Biochemist: The target is a Zf-HC2 domain-containing protein from Saccharopolyspora, with this sequence: MYPFHWVPANGRRHASLDKRPWGNAYPSGMVVNTLCSQEVVADATREAWLWTTCDDCNAEARRVAEAVQGAPRLSV

The starting nanobody, numbered sequentially rather than by an antibody scheme, is: QVQLVESGGGLVQPGGSLRLSCAASGRTFGLFRMNWVRQPPGKGLEWVSGIDANGFTTTYADSVEGRFTIIRDNDKKMVYLQMTSLKTEDTAVYYCAKGFIYRGEIYLIYEGQGTQVTVSS

The two are predicted to dock like this:
């Protein structure tokens, strides 16, 4: 389980740290801030899920995942 | 790819002051809590300070509280660490790091080379 979630938008699948409504997917029309630092409008259609992955989002999502798996956690 | 660049380090005498800068060239700065972490010579990483994404909440390690101030400027994508009353124990390489909270814990992503701070007579 990761802190980011995938969201199709603008011809690519992006990643976001924004909370999903009700813990579900981002519904179509929702404005979502992506890990590639774009503000996008979600497209939850089945066809949009077939789009390619945004490389910049994938790279940042990978760093987030690696931090959860291996980095020391800090309590402040 | 490197998205954070630390600068402003140098040699200073005990009791002196120094201001570190962290320039974000990446796209995700405003999404993350930002942190300063240091590595003293021959030791592991030690968390120093953090600031939430909106800049309202700051936190400090006990060893630096009252002497160091973390500041962020989201418009310029900058983080600063204002250090005062420096001690020889503050000698370290200082890194800025993106952070996020997950299941009540803070996780850090390191992306820069750090900046050396040396406090010596």

Structural biologist: Every structure and binding outcome here is a computed prediction, not a measurement.

Biochemist: What happens with Thr59→Val, just after the binder's CDR2 loop, and Leu108→Tyr in CDR3?

Structural biologist: That variant ranks lower than the start, which we keep. Binder Thr59 only grazes target Val76, while Leu108 rests against target Leu74. Tyrosine may be too bulky there, but the variant has no reliable pose to check that against.

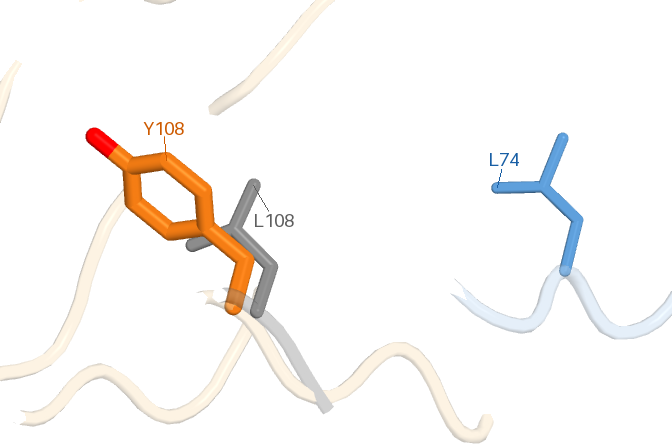
Leu108→Tyr beside target Leu74, with the old side chain gray, the new one orange and target residues blue. Each close-up shows one of several predicted models, with close polar atoms joined by dashes; the text follows the consensus of the predictions, so the two can differ.

Biochemist: How about Arg27→His in CDR1 with Tyr102→Met in CDR3?

Structural biologist: The pair is predicted to weaken binding. Binder Arg27 forms a salt bridge with target Asp56, and Tyr102 lies against target Tyr2, Pro3 and Val68 while hydrogen-bonding to the Met1 backbone. The new contacts are uncertain, but histidine is mostly uncharged and methionine has neither ring nor hydroxyl.

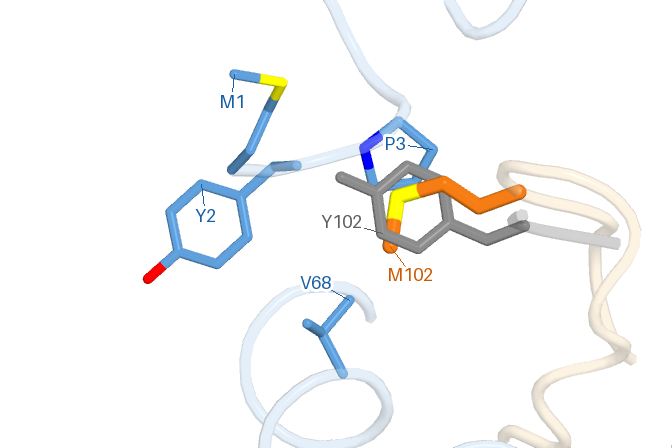
Tyr102→Met among target Met1, Tyr2, Pro3 and Val68.

Biochemist: And Arg27→Lys with Tyr107→Leu in CDR3?

Structural biologist: This also ranks lower than the start, and cannot be placed confidently. Lysine keeps the charge suited to target Asp56, though with less reach. Binder Tyr107 contacts target Ala67, Val68 and Arg73, hydrogen-bonding to that arginine, which a leucine side chain cannot do. Either mutation could be responsible.

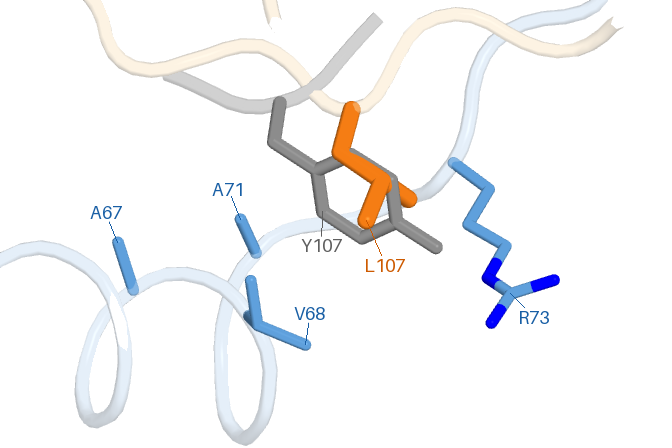
Tyr107→Leu near target Ala67, Val68, Ala71 and Arg73.

Biochemist: What do Tyr102→Trp and Tyr110→Thr do in CDR3?

Structural biologist: They are predicted to strengthen binding, giving the best design so far. Binder Trp102 loses the hydrogen bond but covers target Met1, Tyr2, Pro3 and Val68. Elsewhere, binder Thr28 leaves target Leu35, and Tyr107 leaves target Arg73. The broader ring plausibly suits its largely nonpolar patch, although position 110, with no lasting target contact before or after, could contribute indirectly.

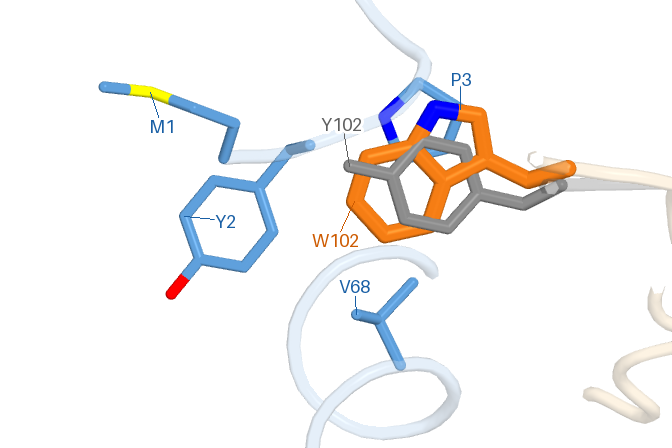
Tyr102→Trp with target Met1, Tyr2, Pro3 and Val68.

Biochemist: Building on that, what about Glu105→Gln and Ile106→Leu in the same loop?

Structural biologist: They are predicted to be tolerated, with no real gain, so neither is kept. Binder residue 105 shifts from target Pro72 to Arg73, which binder Tyr107 also regains. Residue 106 moves its backbone hydrogen bond from target Arg73 to Leu74 and reaches Val76. The contacts seem to rearrange without improving.

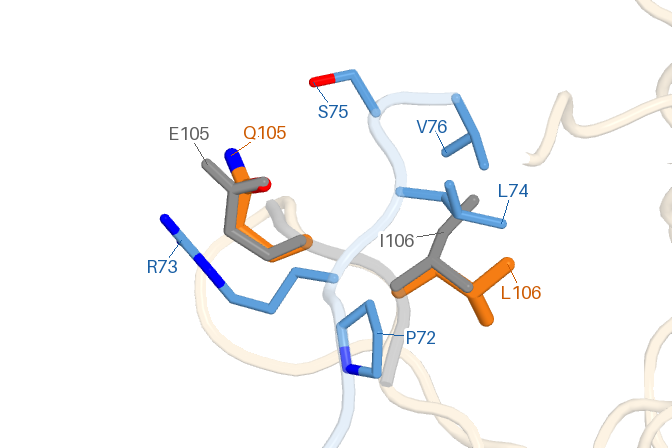
Ile106→Leu and Glu105→Gln along target Pro72 to Val76.

Biochemist: How does Tyr107→Leu fare with Leu108→Ser?

Structural biologist: It ranks lower than the best design so far. Binder residue 107 keeps target Val68 and trades Pro72 for Ala67. Ser108 gives up leucine's contact with target Arg73 and merely brushes Ala67. The smaller side chains probably bury less surface, and a new hydrogen bond from binder Thr28 to target Glu60 does not compensate.

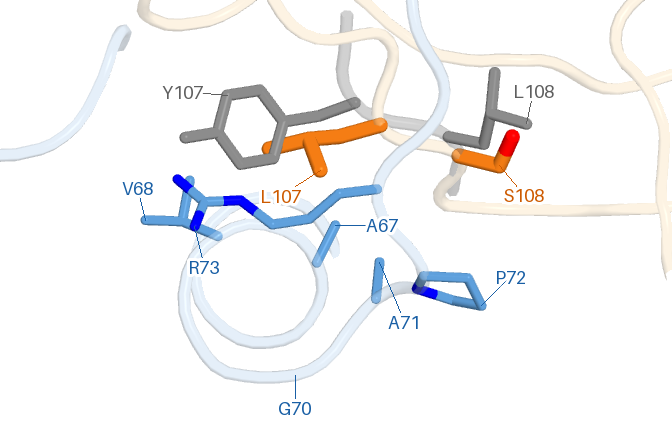
Tyr107→Leu and Leu108→Ser near target Ala67, Val68, Pro72 and Arg73.

Biochemist: What about Phe100→Tyr, also in CDR3, with Leu108→Gln?

Structural biologist: That is predicted to be very damaging, and no dependable pose emerges. Binder Phe100 sits among target Pro3 and the helix residues Val64, Ala67 and Val68, where a hydroxyl could be costly to bury. Glutamine also replaces the leucine against target Arg73, so the blame may be shared.

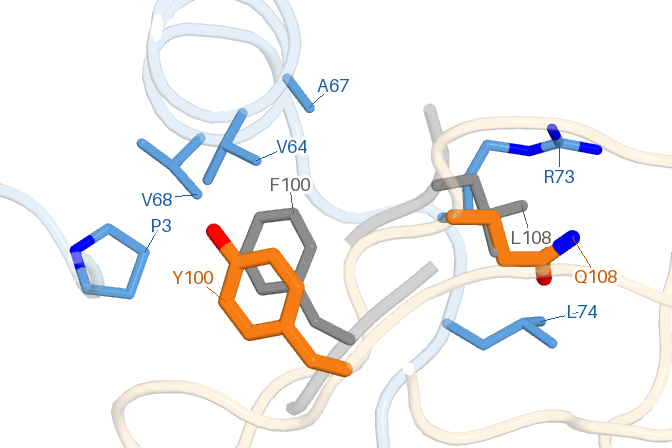
Phe100→Tyr and Leu108→Gln with target Pro3, Val64, Ala67, Val68 and Arg73.

Biochemist: And Ile106→Val alone?

Structural biologist: The ranking hardly moves, and isoleucine stays. Binder Val106 loses the backbone hydrogen bond to target Arg73 and only skims Pro72, Arg73 and Leu74, suggesting that this bond is dispensable here.

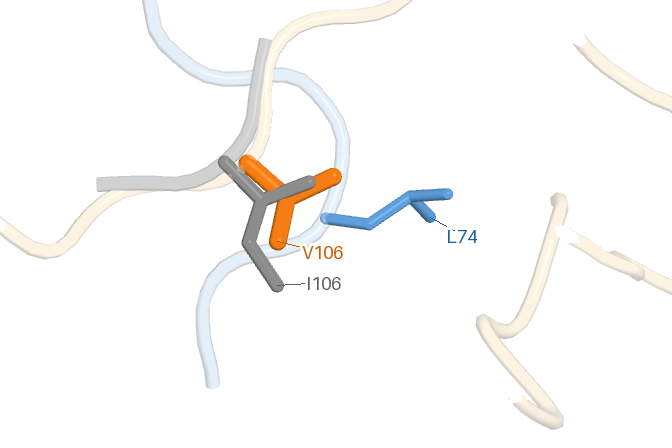
Ile106→Val beside target Leu74.

Biochemist: What comes of Arg27→Tyr with Phe100→Trp?

Structural biologist: The variant ranks far lower, with its position on the target unresolved. Tyrosine cannot replace binder Arg27's salt bridge to target Asp56, and tryptophan may overfill the space between target Pro3 and the helix.

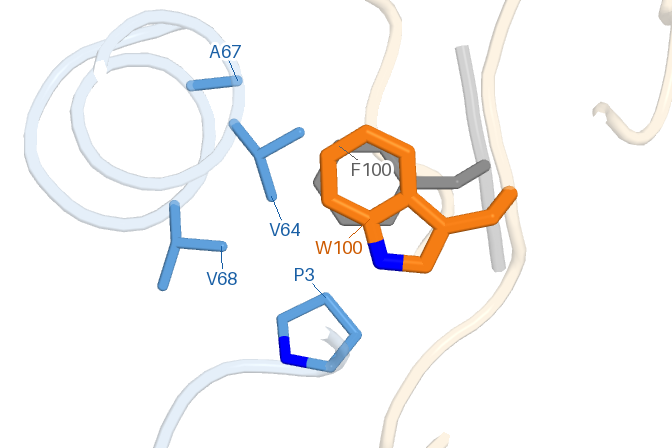
Phe100→Trp among target Pro3, Val64, Ala67 and Val68.

Biochemist: And Trp102→Ala with Ile106→Gln?

Structural biologist: Binding is predicted to weaken sharply, leaving no trustworthy pose. Alanine removes the binder ring covering target Met1, Tyr2, Pro3 and Val68, a likely cause. Glutamine could in principle keep the backbone bond to target Arg73, but its effect is not separated out.

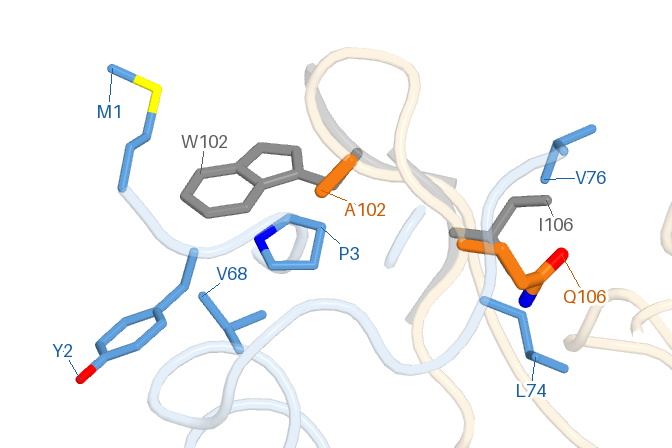
Trp102→Ala and Ile106→Gln with target Met1 to Pro3, Val68, Leu74 and Val76.

Biochemist: What about Phe29→Ser in CDR1 and Ala53→Gln in CDR2?

Structural biologist: This ranks higher, and both carry forward. Neither old residue holds a consistent target contact. Now binder Gln53 hydrogen-bonds to the backbone of target Thr34, and Ser29 lightly meets target Cys36, Ser37, Asp56 and Glu60. Binder Phe32 moves from target Glu60 to Leu35, which binder Leu31 leaves, and Arg27 loses its backbone bond to target Ser37. Glutamine's polar reach, a resettled CDR1, or both could explain the gain.

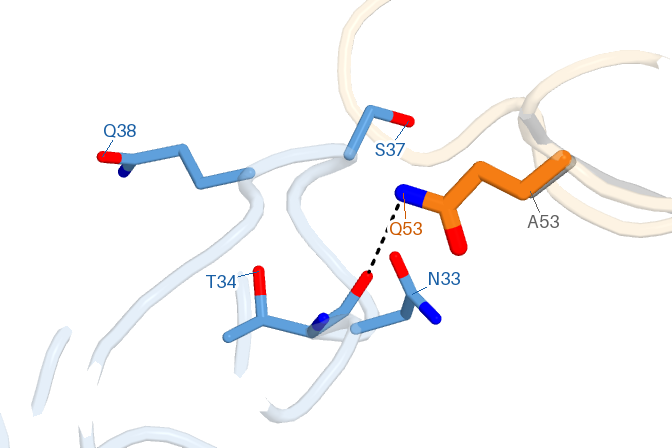
Ala53→Gln near target Asn33, Thr34, Ser37 and Gln38, with the old binder laid onto the new pose.

Biochemist: From there, how do Ser29→Asp and Leu108→Gly fare?

Structural biologist: They are predicted to be strongly damaging. Binder Asp29 scarcely reaches target Ser37, and Gly108 exchanges the packing against target Arg73 for a faint touch on Leu74. Aspartate may be repelled by nearby acidic target residues, while glycine may loosen CDR3.

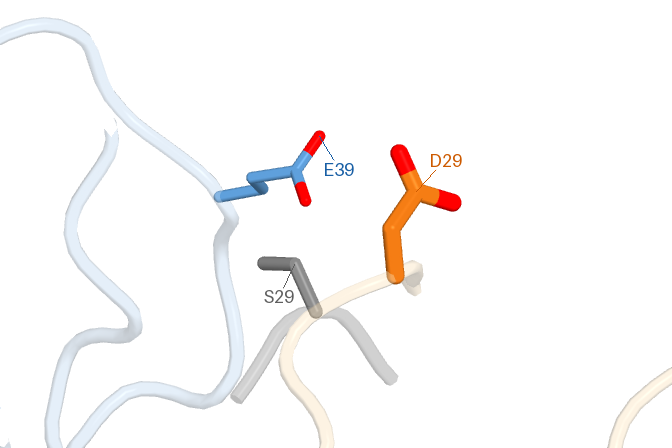
Ser29→Asp with target Glu39, the old binder superimposed on the new pose.

Biochemist: And Lys98→Ile, at the base of CDR3, with Leu108→Asp?

Structural biologist: That ranks far lower too. Binder Asp108 gains a salt bridge with target Arg73, but Ile98 loses the one with target Glu60. Among other shifts, binder Trp47 leaves target Val76. Pairing with Glu60 may matter more, or leucine's nonpolar surface may be missed. A new salt bridge does not guarantee a better design.

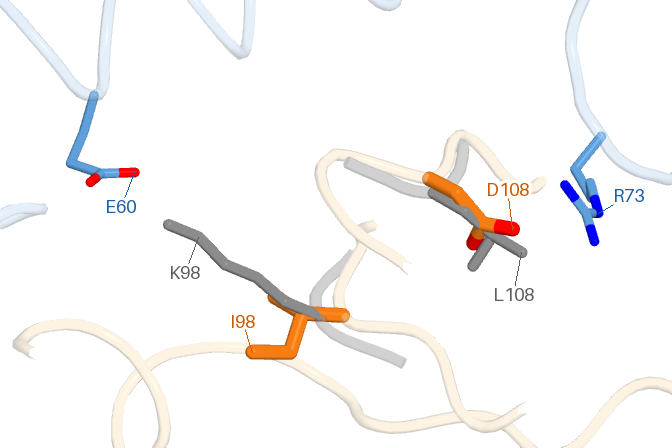
Lys98→Ile and Leu108→Asp with target Glu60 and Arg73.

Biochemist: What if Phe100→Tyr comes with Tyr107→Trp?

Structural biologist: Predicted binding weakens greatly, with no convincing placement. Tryptophan might crowd target Ala67, Val68 and Pro72, where binder Tyr107 sits. Both variants carrying Tyr100 fall far, which suggests its hydrophobic site, here including target Leu17, disfavors a hydroxyl, though neither isolates that mutation.

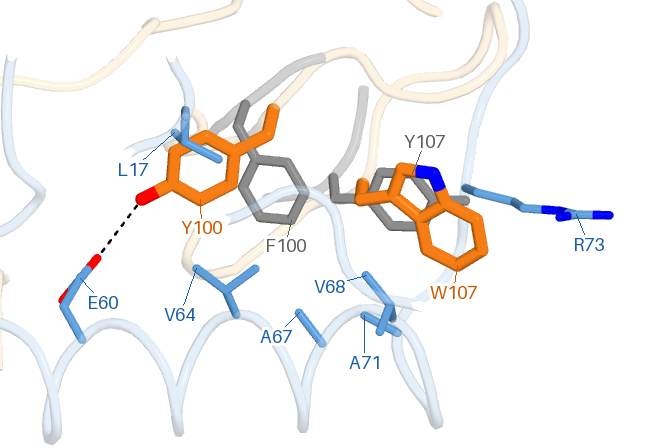
Phe100→Tyr and Tyr107→Trp near target Leu17, Val64, Ala67, Val68 and Arg73.

Biochemist: How about Gln53→Gly with Arg103→Glu in CDR3?

Structural biologist: The pair ranks lower. Binder Gly53 loses the hydrogen bond to target Thr34, and Glu103 loses arginine's marginal contact with target Met1. Added packing by binder Leu31 and Phe32 does not make up for it. This fits a useful role for Gln53, although the charge reversal could also matter.

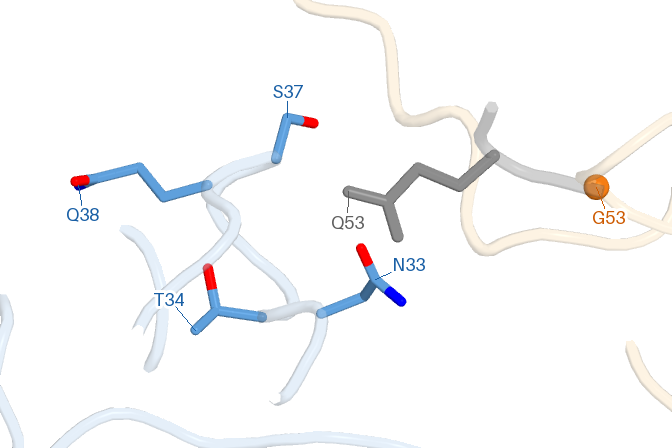
Gln53→Gly near target Asn33, Thr34, Ser37 and Gln38.

Biochemist: And swapping the rings, Trp102→Tyr with Tyr107→Trp?

Structural biologist: The swap is predicted to be damaging. Binder Tyr102 keeps target Tyr2, Pro3 and Val68 but loses Met1, while Trp107 keeps target Ala67 and Val68 and trades Pro72 for Arg73. The larger ring seems better placed at 102.

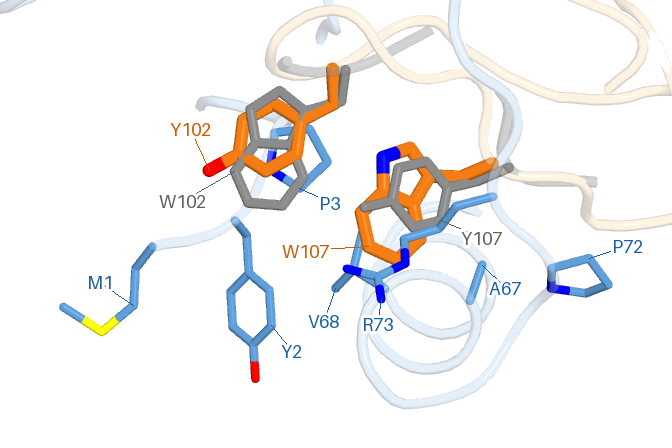
Trp102→Tyr and Tyr107→Trp with target Met1 to Pro3, Ala67, Val68, Pro72 and Arg73.

Biochemist: What does Arg33→Pro do, at the end of CDR1?

Structural biologist: It ranks far higher and becomes the best design so far. Binder Arg33 has no stable target contact, whereas Pro33 nestles against target Leu17. Binder Arg27 and Thr28 gain packing against target Asp56, and Thr28 against Cys36 too, although binder Phe100 loses target Ala67. This single mutation earns the credit, perhaps because proline gives leucine a compact nonpolar partner while stiffening the loop.

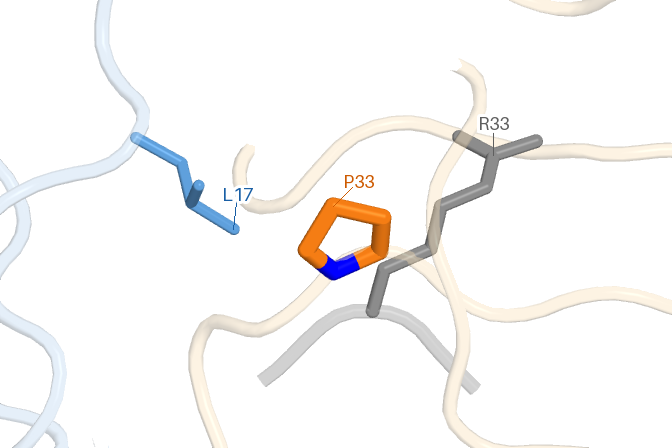
Arg33→Pro beside target Leu17.

Biochemist: What about Glu105→Gly with Ile106→Leu?

Structural biologist: Together they are predicted to be advantageous, and both are kept. Binder Gly105 gives up glutamate's packing against target Pro72 and hydrogen bond to Ser75. Leu106 retains backbone bonds with target Arg73 and Leu74 and still leans on Leu74, but loses Val76. In the binder framework, Leu45 gains target Arg73 while Trp47 loses target Leu74. These contacts do not readily explain the gain; glycine may simply ease the loop's turn.

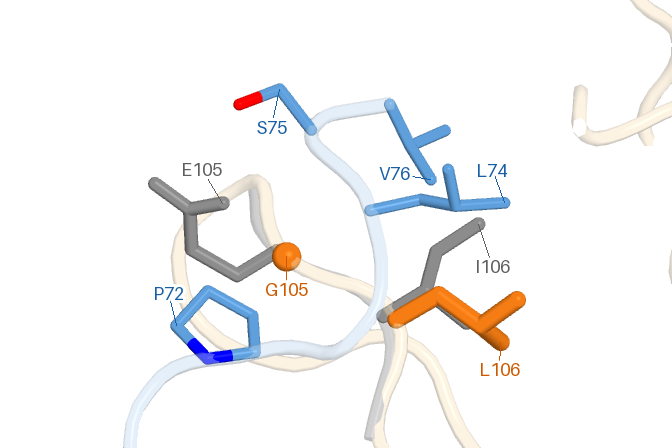
Glu105→Gly and Ile106→Leu along target Pro72, Leu74, Ser75 and Val76.

Biochemist: And Thr28→Ser in CDR1?

Structural biologist: It ranks about level, so threonine stays. Binder Ser28 still meets target Cys36 and Glu60, but loses Asp56 and the hydrogen bond to Glu60. A new backbone hydrogen bond from binder Ser29 to target Ser37 may offset that.

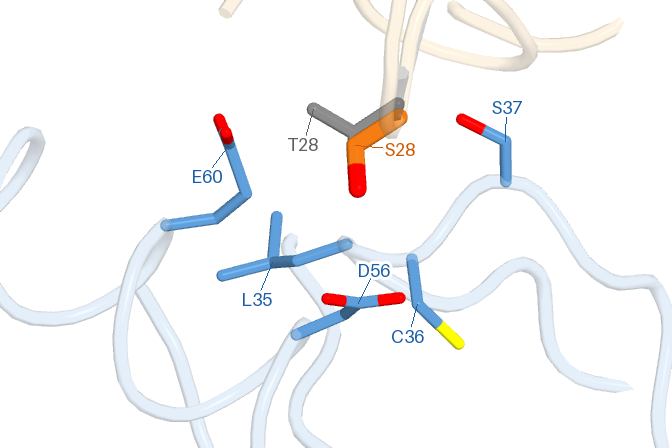
Thr28→Ser among target Leu35, Cys36, Ser37, Asp56 and Glu60.

Biochemist: Which design is best overall?

Structural biologist: The one carrying Phe29→Ser, Arg33→Pro, Ala53→Gln, Tyr102→Trp, Glu105→Gly, Ile106→Leu and Tyr110→Thr. It ranks far higher than the start and has a confidently predicted interface. Its sequence is: QVQLVESGGGLVQPGGSLRLSCAASGRTSGLFPMNWVRQPPGKGLEWVSGIDQNGFTTTYADSVEGRFTIIRDNDKKMVYLQMTSLKTEDTAVYYCAKGFIWRGGLYLITEGQGTQVTVSS

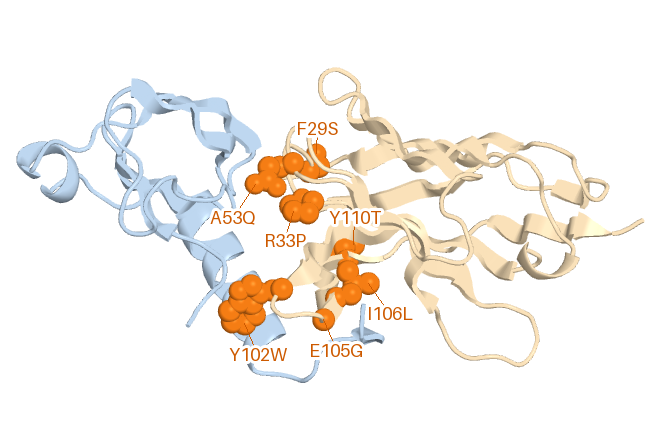
The whole final complex, with the target pale blue, the binder pale orange and side chains that differ from the start as orange spheres.

Biochemist: So what does this target want from a binder?

Structural biologist: The predictions favor a fitted hydrophobic CDR3 over the target's N-terminus and the helix around Val64 and Val68. That means phenylalanine at binder position 100, tryptophan at 102 and tyrosine at 107, with Ile109 alongside. The target's C-terminal stretch takes backbone hydrogen bonds from binder Gly104 and Leu106, and packing from Leu108, Leu45 and Trp47. Position 106 accepts several aliphatic side chains, with leucine beside Gly105 preferred.

Elsewhere, the clearest preference is for proline at binder position 33, against target Leu17. Positive charges at binder 27 and 98 pair with target Asp56 and Glu60, and either threonine or serine suits 28. Small, neutral Ser29 is favored together with Gln53, which in the final model hydrogen-bonds to target Asp18.

The predictions argue against enlarging binder Phe100 or adding a hydroxyl to it, shrinking Trp102, putting an acid at 29, or replacing Arg27, Lys98, Tyr107 or Leu108. Those cautions all come from paired mutations, so each is less certain than the preference for Pro33.